A tryptophan, set in a helix and touched by several binder side chains, is the landmark of this site on the DUF2262 domain-containing protein from Ereboglobus. Further along lie strands and loops rich in acidic residues. Our starting point is a 92-residue helical minibinder. Every structure and outcome here is a computer prediction, and none is a laboratory measurement.

Target: MPNIELTFDNVPVRIMDGPYLKDGKPSVTAVKHYKSLVKRLPELRAFAAKELCSLYNDTWLDESIGTVDEKRFAHMLTNPSIHLFDEVGASVVYFDDAGLFAGHSIEVSVEDGTPTSADIIG

Starting binder: SREFYRIRRPLEKQFIKIETKALKELREEFKANGLPFPSPSEILALAESGVSIPPSGISPPEISVIRKVFDKDFDEYKKARDALERIDEAFQ

Folding the sequences together gives this model.
């Protein structure tokens, strides 16, 4: 079953094969979920900052950017995208790293509407 | 596919861990040699080229320090990168 891709409020959404698809279309639950994630992007950026800001300042520091506090870290995260997975409540939101981690992406895992981890990937 | 994500993500985390370890070691070595630390993106670009092509922003003494650290850890870095490439090829 192919994944589907759409855009909501200029945020790309990829919906994987599984319970978020019905007849090749987003289910009602999928639509509610990705709309909620878009509304909560500032919260997800803040969560990523809380989890990753010290790693940047301690190890990945780029002198052209300098040290950042959590507020600036969160505001630098751009180009969000959403992936809905094969179980209800399981999703990830990706951000571009703004050069903080040498162009690796930042992944925020969300379970039942709650961010549970933030990781560097890519 | 969801299987691609599940298999690839642990390998990506391992790869980032190796990069993070190398950057920590490089910061210590640059400090020990009295050299300003280059950007992580410049360091990683050089590592991907096999530490063979000097970018214009990195001087010969800095290249020597980068080679020293990556000669120590290069097999681990290369194995992790090759594993990711194999996963990407398998899911094409």
């Amino acid at each position: 079953m192919p994944n589907i891709e759409l855009t909501f409020d200029n945020v790309p959404v990829r919906i994987m094969d599984g319970p978020y698809l019905k007849d090749g279309k987003p289910s009602v639950t999928a639509v509610k979920h990705y709309k909620s994630l878009v509304k909560r992007l500032p919260e997800l950026r803040a969560f990523a900052a809380k989890e990753l800001c010290s790693l940047y300042n301690d190890t990945w520091l780029d002198e052209s950017i300098g040290t950042v506090d959590e507020k600036r870290f969160a505001h630098m995260l751009t180009n969000p995208s959403i992936h809905l997975f094969d179980e209800v409540g399981a999703s990830v939101v990706y951000f571009d790293d703004a050069g903080l981690f040498a162009g690796h992406s930042i992944e925020v895992s969300v379970e039942d509407g709650t961010p549970t981890s933030a990781d560097i990937i890519g | 596919s969801r299987e691609f994500y599940r298999i690839r993500r642990p390998l990506e985390k391992q790869f980032i861990k190796i990069e993070t370890k190398a950057l920590k070691e490089l910061r210590e070595e640059f400090k020990a040699n009295g050299l300003p630390f280059p950007s992580p993106s410049e360091i990683l670009a050089l590592a991907e080229s096999g530490v063979s092509i000097p970018p214009s922003g990195i001087s010969p003494p800095e290249i020597s320090v980068i080679r020293k650290v990556f000669d120590k850890d290069f097999d681990e870095y290369k194995k992790a990168r090759d594993a990711l490439e194999r996963i990407d090829e398998a899911f094409q």

The binder's first helix runs from the target's F85 and D86, past E107 and D119, to W60, where its second helix joins in. Mutations always refer to the binder, and each trial builds on the best design so far.

## Trial 1: position 24

Q: The K24Y variant is predicted to bind better than the starting design. Agree or disagree?

A: Disagree; it is about equal. Late in the first helix, lysine rests against the target's T59, which tyrosine only grazes. That contact seems to contribute little.

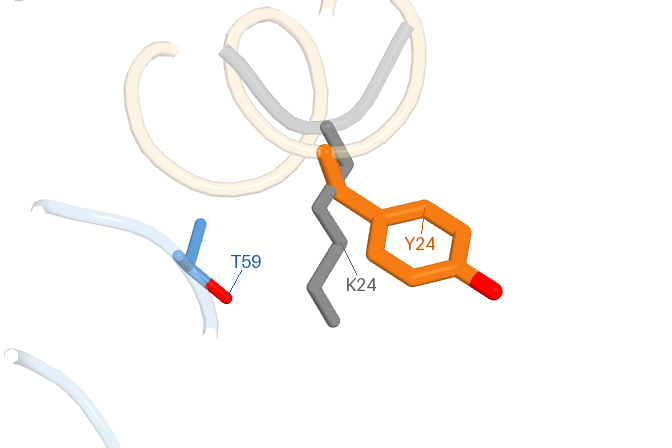
K24Y beside the target's T59, with the old side chain gray, the new one orange and target residues blue. These views use one predicted model apiece and draw its polar contacts as dashes; the text goes by what most predictions agree on, which may be fewer bonds.

## Trial 2: positions 16, 19 and 27

Q: Does I16V+E19P+R27A improve predicted binding?

A: No, it makes it far worse. The original residues pack against the target's H104, I120 and W60, and hydrogen-bond to H104 and the backbone of T59 and L61. The variant cannot be placed reliably. A mid-helix proline, unable to donate a backbone hydrogen bond, is a plausible culprit, but no mutation is tested alone.

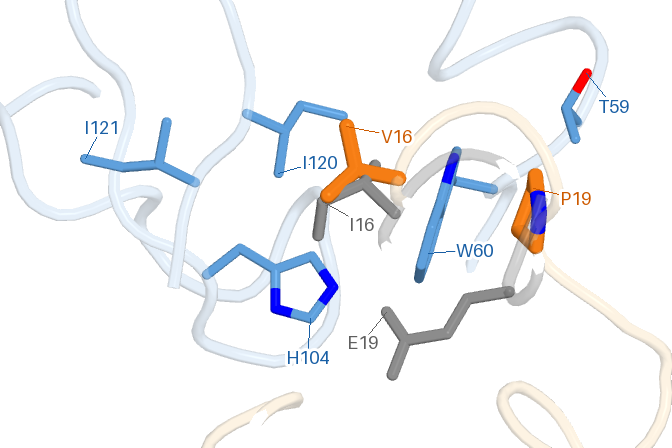
I16V and E19P near the target's W60, H104 and I120.

## Trial 3: positions 5, 13 and 40

Q: Does Y5M+K13R+P40Y hurt modelled binding?

A: Yes, badly. Methionine gives up tyrosine's contacts with the target's F85 and E107, although R13 gains a salt bridge to E107. In the second helix, proline fits against the target's W60, L61 and D62; tyrosine keeps W60 and reaches A102 instead. The binder's L44 also leaves W60, so both ends of the interface are disturbed.

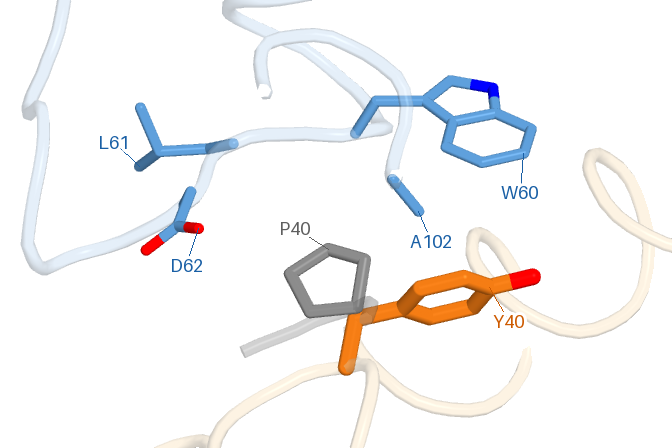
P40Y among the target's W60, L61, D62 and A102.

## Trial 4: position 13

Q: Can K13R alone be regarded as beneficial?

A: No, it is predicted to be inconsequential. Either positive side chain forms a salt bridge from the first helix to the target's D119. This suggests that the previous loss comes from the other mutations.

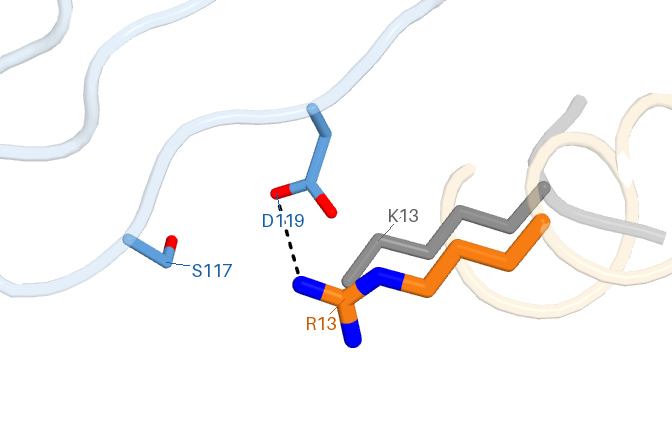
K13R beside the target's S117 and D119.

## Trial 5: positions 5 and 41

Q: Does Y5Q+S41A reduce the expected affinity?

A: No, it stays about the same. Alanine meets the target's A102 just as serine does. Glutamine merely brushes the target's F85 and loses the hydrogen bond to E107, so the tyrosine appears dispensable.

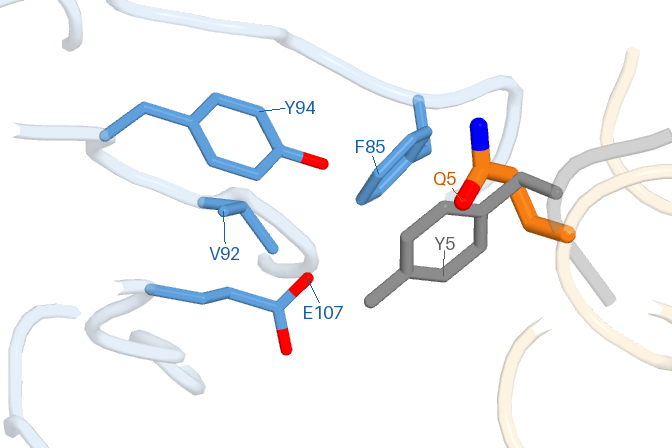
Y5Q near the target's F85 and E107.

## Trial 6: positions 2, 13 and 39

Q: Is R2Y+K13R+S39H harmful or helpful?

A: Neither, by prediction. At the start of the first helix, tyrosine trades arginine's salt bridge with the target's D86 for packing on F85, E87 and A90 and hydrogen bonds to D86 and E111. R13 and H39 add hydrogen bonds to the target's S117 and D62. The binder's P40, however, slips off L61 and D62, perhaps cancelling the gains.

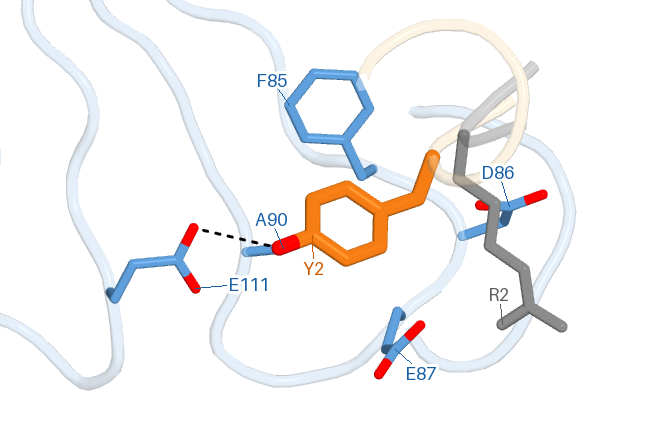
R2Y near the target's F85, D86, E87, A90 and E111, with the old binder laid onto the new pose.

## Trial 7: position 9

Q: The R9E variant is predicted to bind better than the best design so far. Agree or disagree?

A: Disagree; the two are about level. Arginine, in the first helix, forms salt bridges with the target's E107 and D119. Glutamate loses both and puts like charge near E107. New packing on the target's I121 may compensate, but the contacts do not really explain this tolerance.

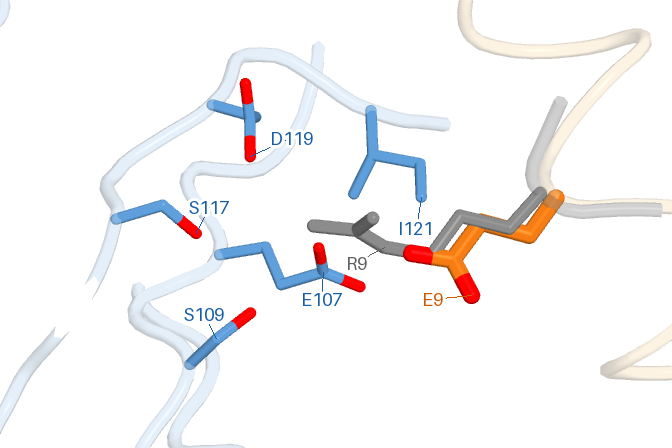
R9E near the target's E107, D119 and I121.

## Trial 8: positions 2, 9 and 16

Q: Does R2F+R9Q+I16K improve modelled binding?

A: No, it is roughly neutral. Phenylalanine covers the target's F85, E87 and A90, and K16 keeps isoleucine's contacts while reaching I121 and G122. Glutamine hydrogen-bonds to the target's E107, but the salt bridges from positions 2 and 9 are gone. Gains and losses may balance.

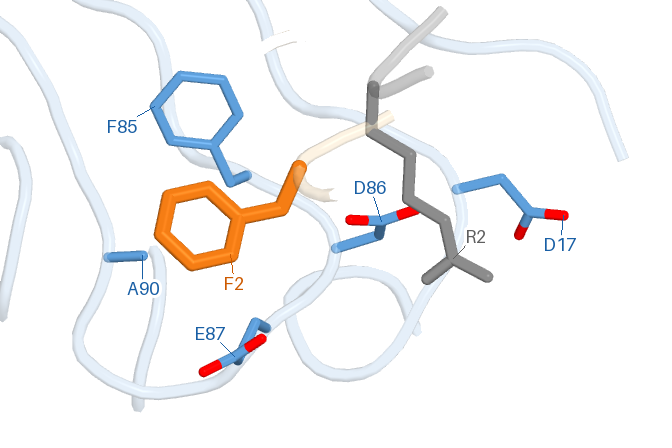
R2F near the target's F85, D86, E87 and A90.

## Trial 9: position 5

Q: Does Y5H hurt predicted binding?

A: No, it is essentially unchanged. The smaller ring still lies against the target's F85 but loses E107, again suggesting that this hydrogen bond is optional.

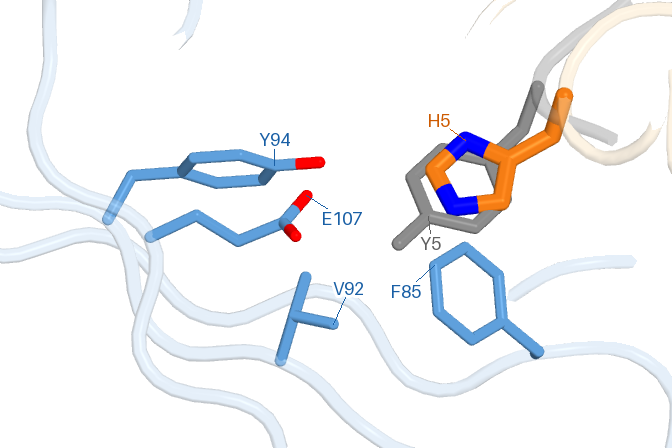
Y5H beside the target's F85 and E107.

## Trial 10: position 24

Q: Can K24Q be regarded as beneficial?

A: No, the computed effect is negligible. Glutamine leans on the target's T59 as lysine does, so a positive charge seems unnecessary here.

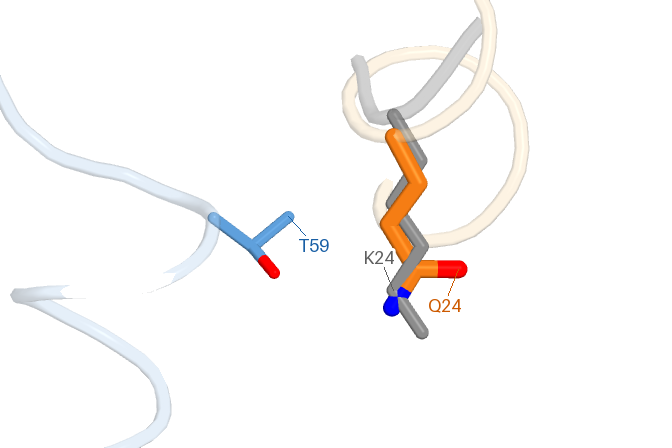
K24Q next to the target's T59.

## Trial 11: position 40

Q: Does P40K reduce the predicted affinity?

A: Yes, sharply. Lysine hydrogen-bonds to the target's backbone at W60 and G99 and packs on W60 and A102, yet loses L61 and D62. This single mutation isolates the proline, whose compact, rigid ring probably supplies a fit that a flexible chain cannot.

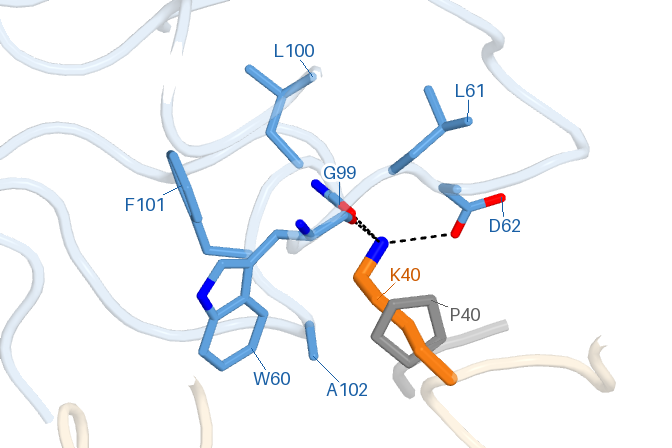
P40K among the target's W60, L61, D62, G99 and A102.

## Trial 12: positions 2 and 62

Q: Is R2Y+E62Q harmful or helpful?

A: Helpful, the prediction says, and the pair is carried forward. Tyrosine again replaces the salt bridge to the target's D86 with packing on F85, E87 and A90 and hydrogen bonds to D86 and E111. The binder's Y5 gains the target's V92 and S109. Position 62, in the third helix, has no lasting contact, though removing a negative charge could suit an acidic target. Neither mutation can claim the credit alone.

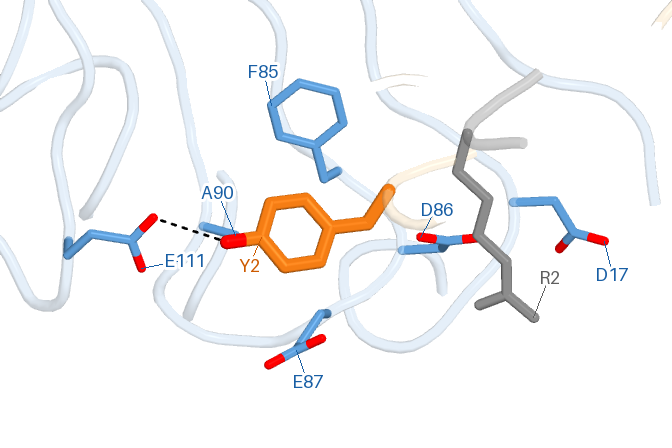
R2Y against the target's F85, D86, E87, A90 and E111.

## Trial 13: positions 23, 27 and 40

Q: The L23E+R27M+P40L variant is predicted to bind better than the best design so far. Agree or disagree?

A: Disagree; it is far worse. Glutamate sets a charge against the target's W60, where leucine offers a greasy surface. Methionine touches the target's T59 but cannot make arginine's hydrogen bonds to the backbone, and L40 scarcely reaches W60. Any of these could contribute.

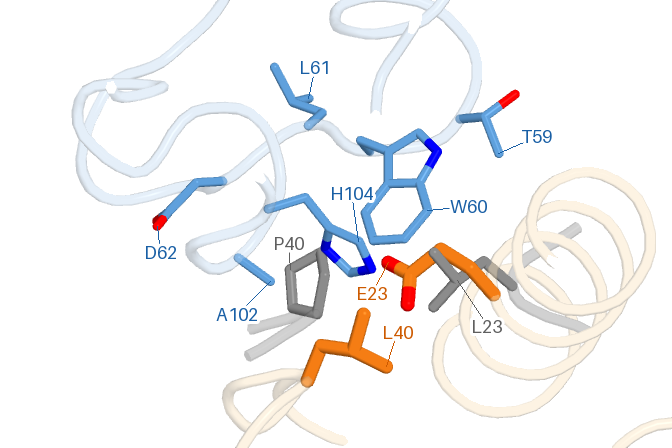
P40L and L23E around the target's W60, L61 and D62.

## Trial 14: positions 20 and 27

Q: Does T20F+R27Y improve predicted binding?

A: No, it weakens it greatly. Phenylalanine packs on the target's L55, W60 and I120 but loses threonine's hydrogen bond to W60. Tyrosine forfeits arginine's bonds to the target's T59 and L61 backbone. Neighbouring contacts disappear too, suggesting that the added bulk crowds this region.

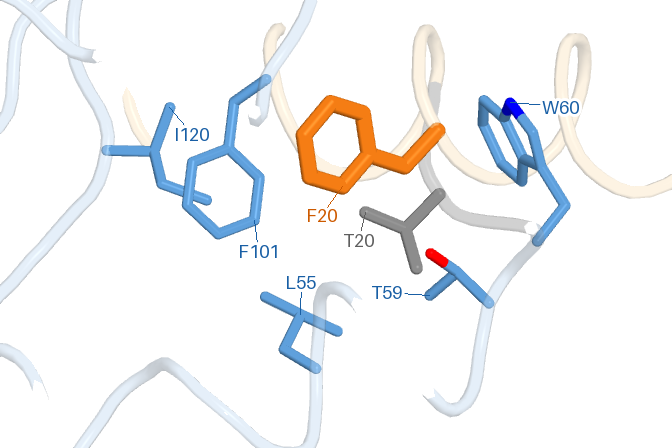
T20F among the target's L55, T59, W60 and I120.

## Trial 15: positions 5, 39 and 83

Q: Does Y5H+S39A+A83E hurt modelled binding?

A: No, it hardly changes. Histidine retains the target's F85 while dropping V92, E107 and S109. Loop position 39 only skims the target's D62 either way, and position 83, in the third helix, makes no steady contact.

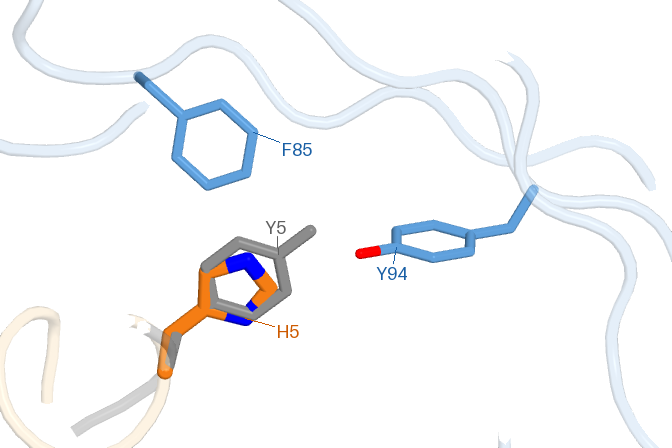
Y5H near the target's F85 and Y94, with the old binder laid onto the new pose.

## Trial 16: position 9

Q: Can R9K be regarded as beneficial?

A: Yes, it is predicted to help, and it joins the best design so far. Lysine preserves both salt bridges to the target's E107 and D119, while its hydrogen bond goes to S109 instead of S117. Its compact charged tip may fit better here, though the neutral R9E result warns against crediting charge alone.

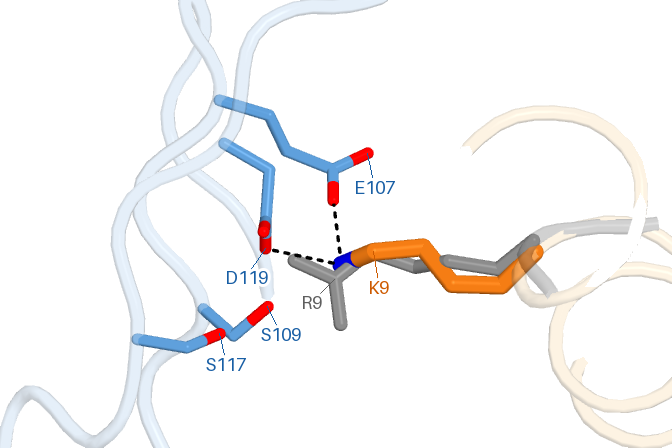
R9K among the target's E107, S109, S117 and D119.

## Trial 17: positions 1, 24 and 40

Q: Does S1E+K24T+P40L reduce the expected affinity?

A: Yes, by a wide margin. The N-terminal glutamate gains packing on the target's M16 and F85, while T24 loosens from T59. Leucine keeps only W60 of proline's three target partners, and the binder's S41 leaves A102. Given P40K, losing proline is the likeliest cause.

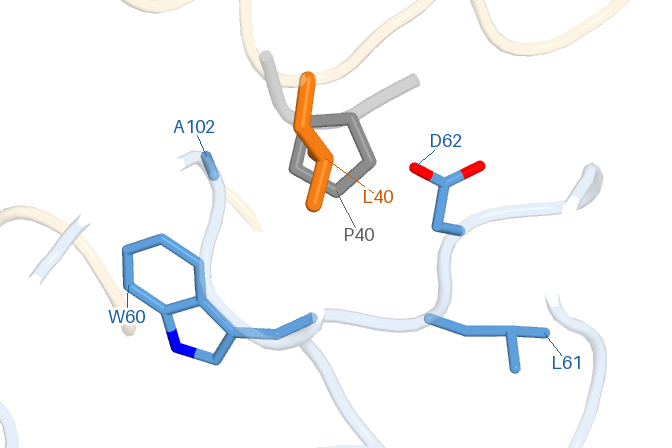
P40L near the target's W60, L61, D62 and A102.

## Trial 18: position 13

Q: Is K13R harmful or helpful in this newer background?

A: Neither, according to the prediction. Arginine packs less against the target's D119 but holds the salt bridge, so the two residues again look interchangeable.

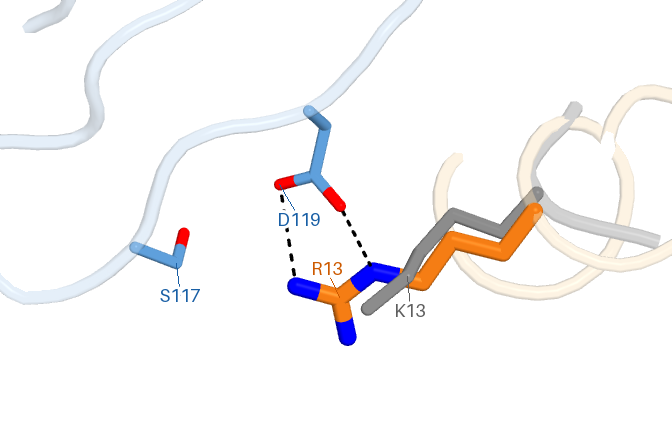
K13R alongside the target's S117 and D119.

## Trial 19: positions 5, 47 and 51

Q: The Y5H+A47M+V51M variant is predicted to bind better than the best design so far. Agree or disagree?

A: Agree, and all three mutations are kept. Histidine retains packing on the target's F85 and the hydrogen bond to E107, but loses V92 and S109. Neither methionine, in the second helix or the following loop, steadily touches the target. The contacts do not explain the gain. Since Y5H is neutral earlier, the methionines may act within the binder, but that is untested.

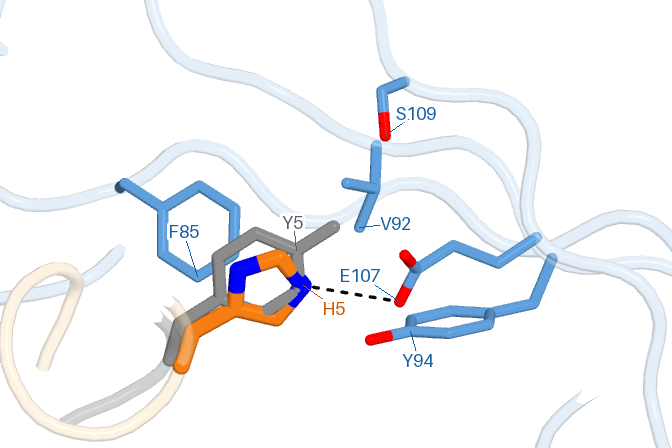
Y5H near the target's F85, V92, E107 and S109.

## What this target wants

The best design overall carries R2Y+Y5H+R9K+A47M+V51M+E62Q. It is predicted to bind far better than the start, with a confidently modelled interface.

Final binder: SYEFHRIRKPLEKQFIKIETKALKELREEFKANGLPFPSPSEILALMESGMSIPPSGISPPQISVIRKVFDKDFDEYKKARDALERIDEAFQ

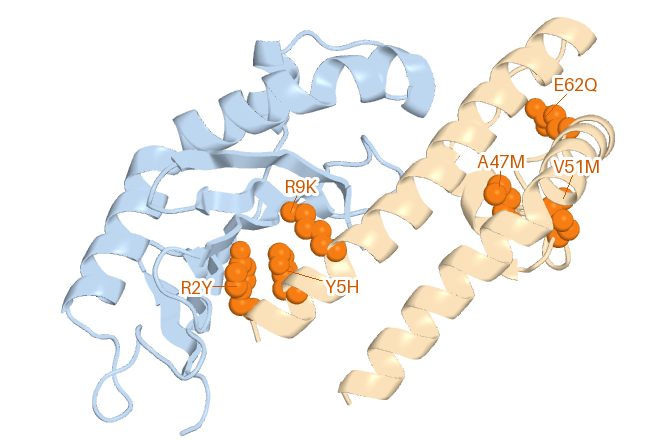
The final complex, with the target pale blue, the binder pale orange and side chains that differ from the start as orange spheres.

The predictions favor preserving the close fit around the target's W60. The binder's P40 has the clearest support, as every variant replacing it fares far worse. Its companions are hydrophobic L23 and L44, small polar T20, and E19 and R27 with their hydrogen bonds, while I16 packs nearby. These are sensible to keep, although none is tested individually.

Along the acidic stretch, the predictions favor lysine at binder position 9 and accept lysine or arginine at 13. Tyrosine at 2, covering the target's F85, is favored in combination with E62Q. Positions 5 and 24 tolerate several side chains. The changes to avoid are replacing P40 and, less certainly, putting proline inside the first helix, charge at 23 or bulk at 20, or giving up R27's hydrogen bonds to the target's backbone.